Designing a minibinder against an archaeal DUF3795 domain-containing protein

The starting design is a helical minibinder of 94 residues, and its target is a DUF3795 domain-containing protein from Archaea. All structures and changes in binding described here come from computation rather than experiment.

Target sequence: MHRVPEHIKGQMGPCGIICADCDLGNGTVAETARRLKGYLTLYGVEEWARLLPGGDEIDFKALNEALSWLAEYMGCQGCERGGGPPDCPIRLCAREHGYELCSQCPELEDCTKFNWLGEYGDQLRRRLIKARGKSKEELLRELQGKR

Starting binder sequence: SHREHVRLFIDFFFERYKDLDLLEKKDKLVHHMLHAQGVLSRAALKNPEKHARVRDEFTAMRHRLSSVKTDEDLKRFIELYLDMVADLAALVKQ

Co-folded model of the target and the binder:
Amino acid sequence: MHRVPEHIKGQMGPCGIICADCDLGNGTVAETARRLKGYLTLYGVEEWARLLPGGDEIDFKALNEALSWLAEYMGCQGCERGGGPPDCPIRLCAREHGYELCSQCPELEDCTKFNWLGEYGDQLRRRLIKARGKSKEELLRELQGKR
Amino acid sequence: SHREHVRLFIDFFFERYKDLDLLEKKDKLVHHMLHAQGVLSRAALKNPEKHARVRDEFTAMRHRLSSVKTDEDLKRFIELYLDMVADLAALVKQ
Repeated sequence: MHRVPEHIKGQMGPCGIICADCDLGNGTVAETARRLKGYLTLYGVEEWARLLPGGDEIDFKALNEALSWLAEYMGCQGCERGGGPPDCPIRLCAREHGYELCSQCPELEDCTKFNWLGEYGDQLRRRLIKARGKSKEELLRELQGKR
Repeated sequence: SHREHVRLFIDFFFERYKDLDLLEKKDKLVHHMLHAQGVLSRAALKNPEKHARVRDEFTAMRHRLSSVKTDEDLKRFIELYLDMVADLAALVKQ
């Protein structure tokens, strides 16, 4: 059994969901909070807010603390690292069998463990069937290259 | 209010993903659902009945998503979805 490199393991779950397609997983939410906090400082917004409607009612200390919290904690580490639902049947099955991708499973074409994801689950399963023989790294490169 | 939250969610969702087709927008919503389910399931972890309720409601909602055929259908779906999330959030806090 070949170990998946750590930087790849966090970018795609065994079900083929790409973390880069999720704004929590790709860091967009955290980066947006960090950038907004920076702009509040850059433009000195707190100082002249009292000259604008409602600005004197804003608690900028609390706002900055909230933005710092979001910048530090608002992210998803990927389903291999504790993200997503704790009882995901796909992740649990792949972990039990040592698969890094469900494309490695001989039973994938008849697999019902994707059903809880509805139509999206069928989409993922079909994509993994087409990806048989590809590593997680190869599949990520192909899917991210299309973007 | 909850109704204002729903309106703001829909406005932001459609602006953020304005360049995506309907299927791609549905995929983004499924990612939101997986995150929300993860949060609520962990909050209900010590209560098997509440945990099962959270799991089953999100599964049913994802299956219902397949009947969405237009952006207008998706807006109505999002309203139902966010109502469900609010109800489940209240349930797990009890």

The binder's helix 2 lies across the site. Its D27, V30 and H31 meet target Y120, its L34 rests against target P85, W116 and L117, and its R42 hydrogen-bonds to a glycine-rich target loop. Helix 3 runs beside target N115 to E119, while R16 and Y17 on helix 1 reach target D23. Every mutation below is in the binder, and each variant is built on and compared with the incumbent, the best design so far.

1. D27G, Q37A and L65K come together. On helix 2, D27 lies against target Y120 and Q37 against target P85, while L65 on helix 3 has no stable target contact. Predicted binding is far weaker than for the incumbent, which stays. The variant finds no reliable placement on the target. Glycine and alanine remove contact surface, and glycine can destabilize a helix, but the blame cannot be divided among the mutations.

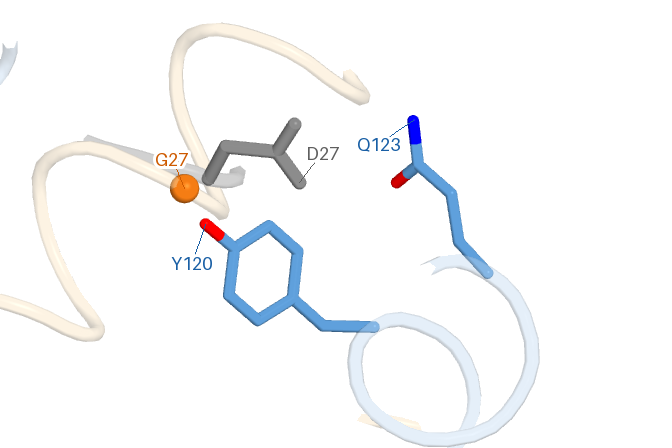
Binder mutation D27G beside target Y120 and Q123, with the old side chain in gray, the new one in orange and target residues in blue. These views use one predicted model apiece and draw its polar contacts as dashes; the discussion ignores those that don't recur across predictions.

2. T59I changes a helix 3 threonine that sits against target W116. The computed effect on binding is favorable, and this variant becomes the incumbent. I59 touches the same tryptophan, and its larger, wholly nonpolar side chain probably suits the indole ring better. The gain comes even though binder H31 loses contact with target D21 and C22, and binder R62 stops packing against target W116.

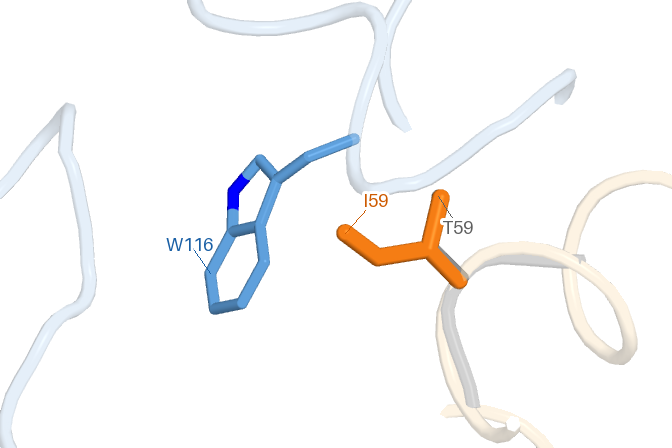
Binder mutation T59I beside target W116.

3. K28I replaces a helix 2 lysine that hydrogen-bonds to the backbone of target D21. This variant should bind less tightly than the incumbent and is dropped. I28 only grazes that aspartate and cannot donate a side-chain hydrogen bond. A branched, entirely nonpolar residue may be a poor neighbor for this acidic edge of the site.

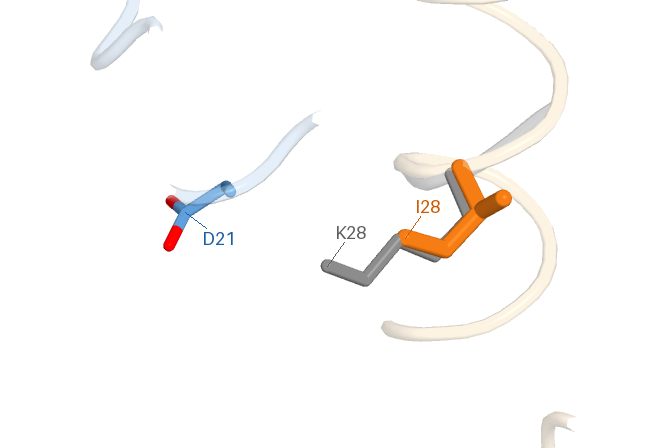
Binder mutation K28I beside target D21.

4. H31N alters a helix 2 histidine that both packs against target Y120 and hydrogen-bonds to it. Modelled binding is much weaker than the incumbent's, so the histidine stays. N31 touches target C22 and leaves the tyrosine. Asparagine can also form hydrogen bonds, which suggests that the size and shape of the histidine ring matter here.

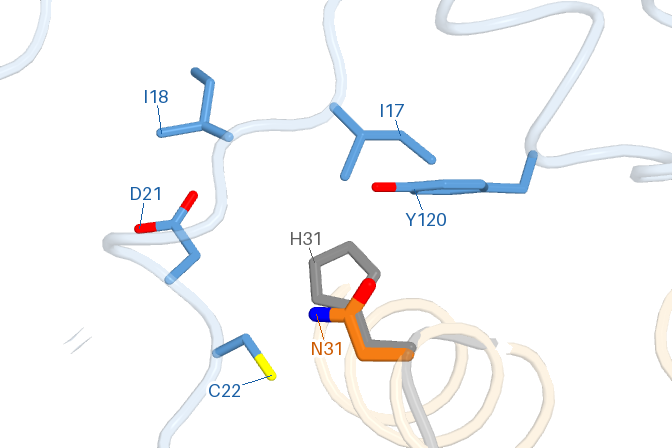
Binder mutation H31N with target I17, I18, D21, C22 and Y120.

5. L34Q changes the helix 2 leucine nestled among target P85, W116 and L117. The prediction is strongly unfavorable, and the incumbent stands. No dependable bound arrangement emerges. Glutamine is close to leucine in size, so the likely problem is burying a polar amide in a hydrophobic patch that offers it few partners.

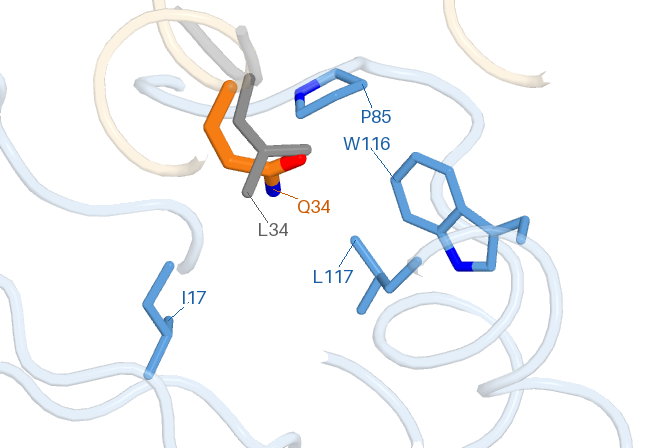
Binder mutation L34Q with target I17, P85, W116 and L117.

6. V30I, R42K and R62K are all conservative substitutions. V30 touches target Y120, R42 hydrogen-bonds to the backbone of target G82 and G84 beside P86, and R62 bonds to the backbone of target W116 while touching L117. The variant is expected to bind far less tightly and is discarded. I30 still meets the tyrosine, K42 loses the bond to G84, and K62 contacts W116 and L117 without a hydrogen bond. Binder H31 also leaves target Y120, and binder L34 leaves target L117. The larger I30 may disturb its neighbors, though no mutation is isolated.

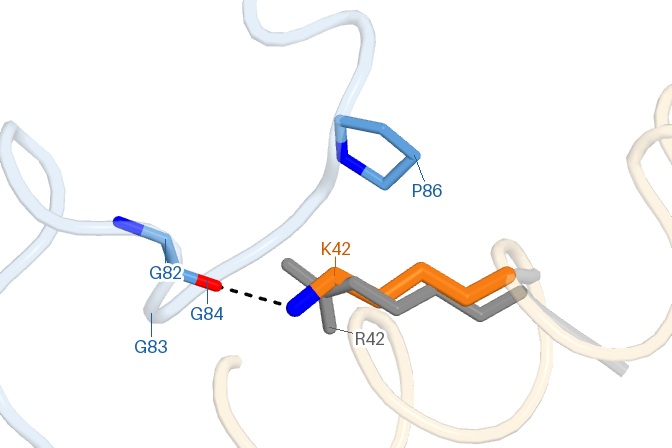
Binder mutation R42K with target G82, G83, G84 and P86.

7. R16Y, D27L and R62K span three helices. R16 forms a salt bridge with target D23, D27 rests on target Y120, and R62 engages target W116 and L117. Computed binding falls far below that of the incumbent, which is retained. The variant has no convincing docked position, so its contacts cannot be read. Tyrosine cannot replace a salt bridge, making R16Y one plausible contributor.

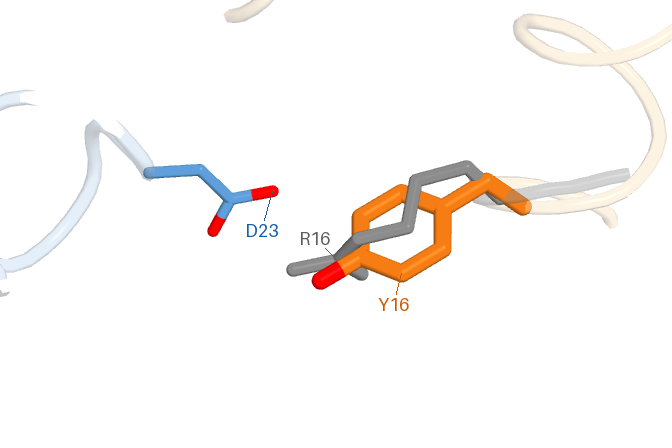
Binder mutation R16Y near target D23, with the variant laid onto the earlier design's pose.

8. R42K and R62L join R55F on helix 3. R42 holds the target's glycine-rich loop, R62 bonds to the backbone of target W116, and R55 only brushes target D87. The predicted effect is very unfavorable, and none is kept. K42 retains its bond to target G82 but loses G84 and P86, F55 skims target D87 and P89, and L62 lies against target W116 and L117. Removing these arginines costs hydrogen bonds and positive charge near an acidic site, but which loss matters, if any, is unresolved.

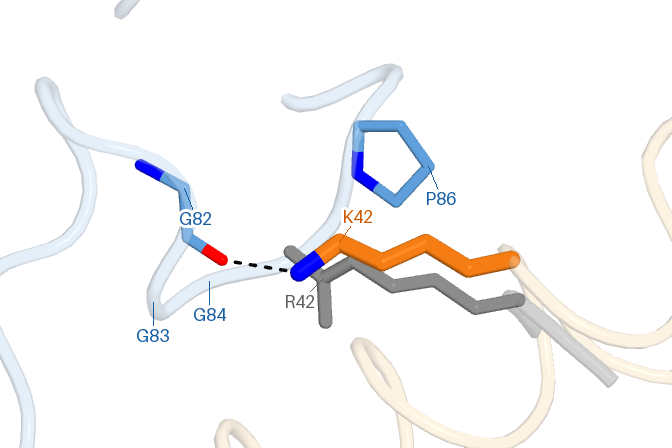
Binder mutation R42K beside the target loop residues G82, G83, G84 and P86.

9. D27E, G38A and R62A form the next variant. D27 contacts target Y120, G38 on helix 2 barely reaches target G84, P85 and P86, and R62 meets target W116 and L117. It should bind less tightly than the incumbent and is set aside. E27 gains a salt bridge with target R127, and A38 settles against target G84 and P85. However, A62 touches only target L117, and binder L34 loses that leucine. Reduced coverage of the hydrophobic patch may outweigh the additions.

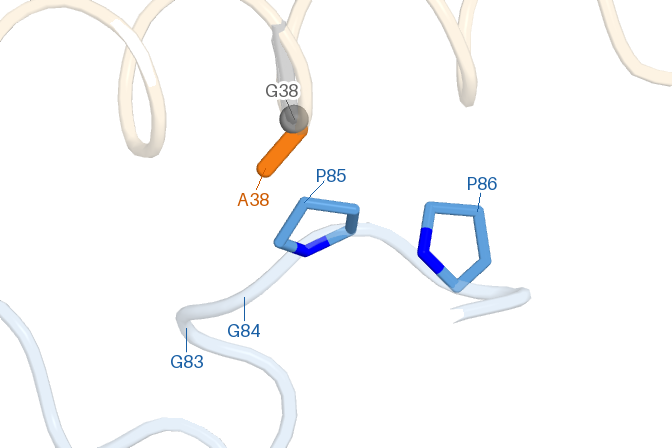
Binder mutation G38A with target G83, G84, P85 and P86.

10. K25L, R62Y and S66D are combined. K25 on helix 2 has no lasting target contact, R62 bonds to the backbone of target W116 and touches L117, and S66 on helix 3 touches target E119. Predicted binding is stronger, making this the incumbent. L25 stays clear of the target, while Y62 packs against target W116 and L117. D66 contacts target G118 and E119 and hydrogen-bonds to the E119 backbone, despite the neighboring like charge. Binder D27 replaces H31 in hydrogen-bonding to target Y120, H31 shifts toward target C22, and binder K26 loses its salt bridge to target E119. A broad aromatic ring on the hydrophobic patch is a plausible benefit, although the credit belongs to the set.

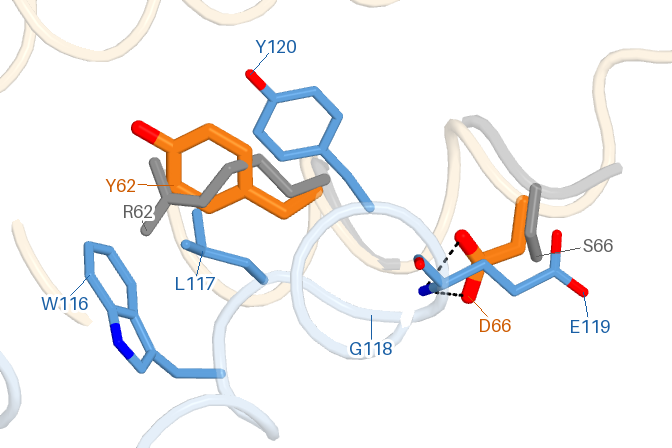
Binder mutations R62Y and S66D with target W116, L117, G118, E119 and Y120.

11. K28H, A36I and R76E follow. K28 hydrogen-bonds to the backbone of target D21, whereas A36 on helix 2 and R76 on helix 4 make no consistent target contact. The computed effect is favorable, and all three are carried forward. H28 only brushes target D21, and I36 and E76 remain off the interface, so the contacts do not explain the gain. Both this variant and K28I lose the lysine's hydrogen bond, so that bond appears dispensable, at least in this combination.

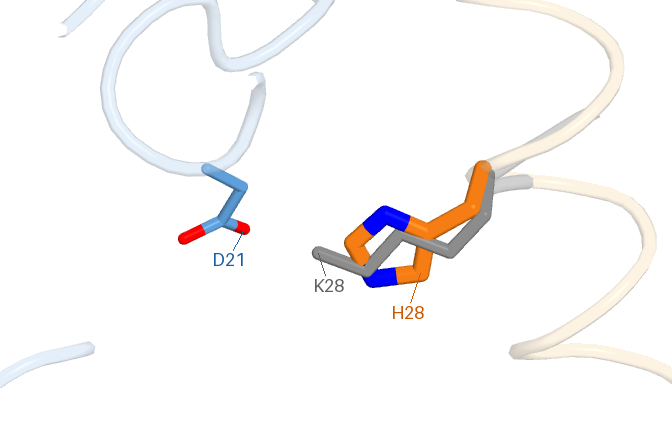
Binder mutation K28H beside target D21.

12. V30T, I59V and D66S change residues touching target Y120, W116, and G118 with E119, respectively. The variant is expected to bind less tightly, leaving the incumbent in place. T30 and V59 keep their partners, while S66 retains the backbone hydrogen bond but loses the packing. Binder K26 regains its salt bridge, and H31 takes the bond to target Y120 back from D27. Less nonpolar surface against the target's aromatic rings could explain the decline, consistent with the benefit of T59I.

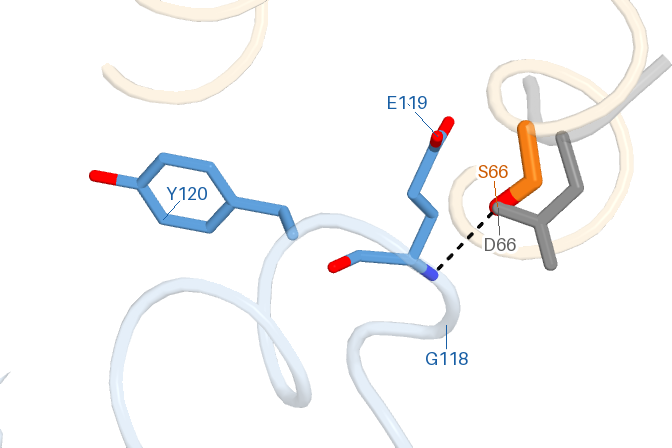
Binder mutation D66S with target G118, E119 and Y120.

13. R16K, H31I and L34T arrive together. R16 pairs with target D23, H31 now touches target I17 and C22, and L34 rests on target P85 and W116. Modelled binding is far weaker, and the variant is dropped. K16 preserves the salt bridge, but I31 keeps only target C22, and T34 scarcely reaches target P85 and L117. The earlier single mutations at 31 and 34 make these positions the likeliest causes.

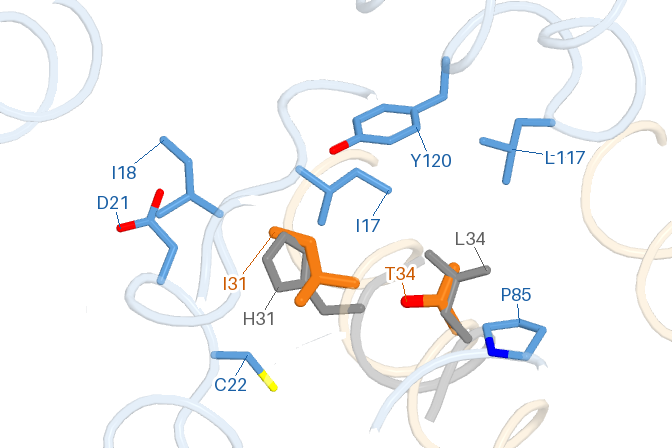
Binder mutations H31I and L34T with target I17, I18, D21, C22, P85, L117 and Y120.

14. R42E, H51I and Y62H are tested jointly. R42 grips target G82, G84 and P86, H51 on helix 3 touches target D87, and Y62 covers target W116 and L117. The predicted effect is roughly neutral, so the incumbent remains. E42 lets go of the target, I51 barely meets D87, and H62 keeps both of the tyrosine's partners. Binder Y17 gains a hydrogen bond to target D23. The loop bonds from R42 thus seem expendable here, which cautions against blaming R42K for variants 6 and 8.

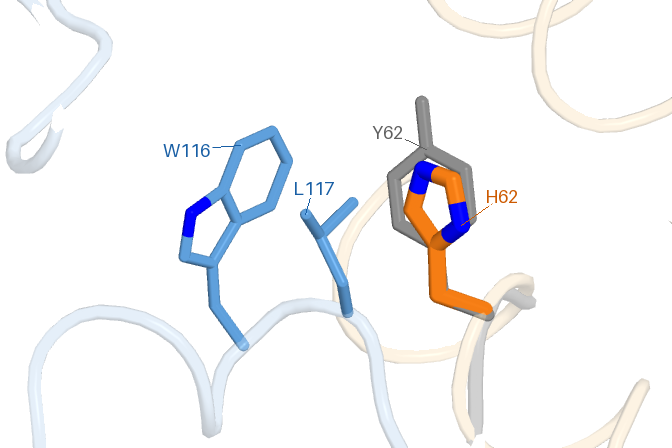
Binder mutation Y62H with target W116 and L117.

15. H5K, Q37H and H51F make up this variant. H5 on helix 1 has no regular target contact, Q37 touches target P85, and H51 touches target D87. It should bind about as well as the incumbent and is not adopted. K5 stays off the interface, H37 keeps P85, and F51 adds target P86 as binder R42 loses it. This rim of the site appears tolerant, perhaps because one contact simply replaces another.

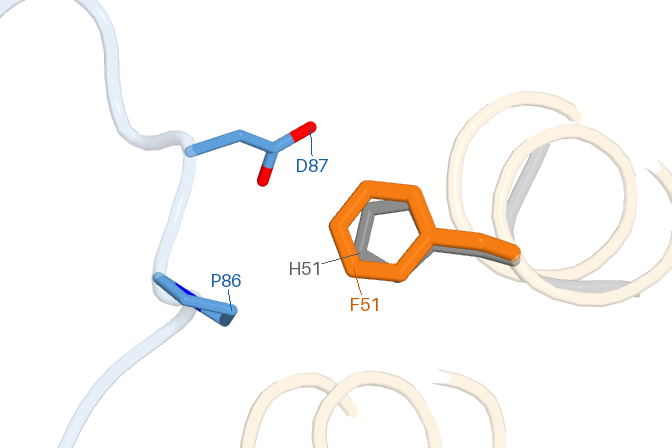
Binder mutation H51F with target P86 and D87.

The best design overall is variant 11, which carries K25L, K28H, A36I, T59I, R62Y, S66D and R76E. It is predicted to bind far better than the starting design, and its interface is modelled with confidence.

Final binder sequence: SHREHVRLFIDFFFERYKDLDLLELKDHLVHHMLHIQGVLSRAALKNPEKHARVRDEFIAMYHRLDSVKTDEDLKEFIELYLDMVADLAALVKQ

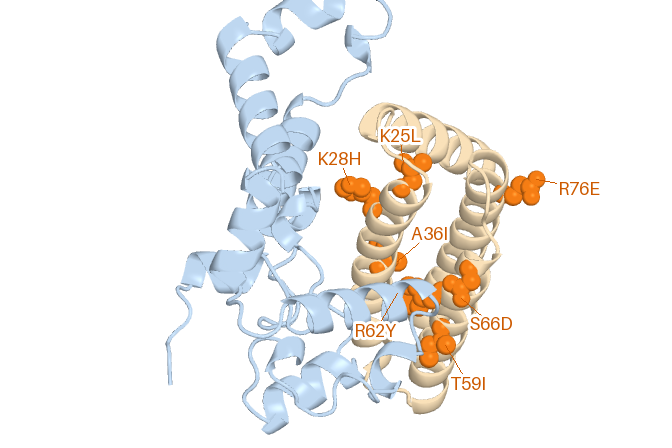
The final complex, with the target in pale blue, the binder in pale orange and side chains that differ from the start as orange spheres.

The predictions favor a binder that covers the target's hydrophobic P85, W116 and L117 patch. The clearest evidence, from single mutations, supports leucine at binder position 34, isoleucine at 59 and histidine at 31, near target I17 and C22. Combined mutations suggest an aromatic ring at 62, tyrosine or perhaps histidine. They also support keeping D27 and V30 against target Y120, D66 beside target G118 and E119, and a positive charge at 16 for target D23, though none of these is tested alone.

Positions 37, 42 and 51 appear more forgiving. The predictions argue against polar side chains at 34, asparagine or isoleucine at 31, isoleucine at 28 and smaller residues at 59. They favor close packing at the center of the site more consistently than any particular hydrogen bond or salt bridge around it.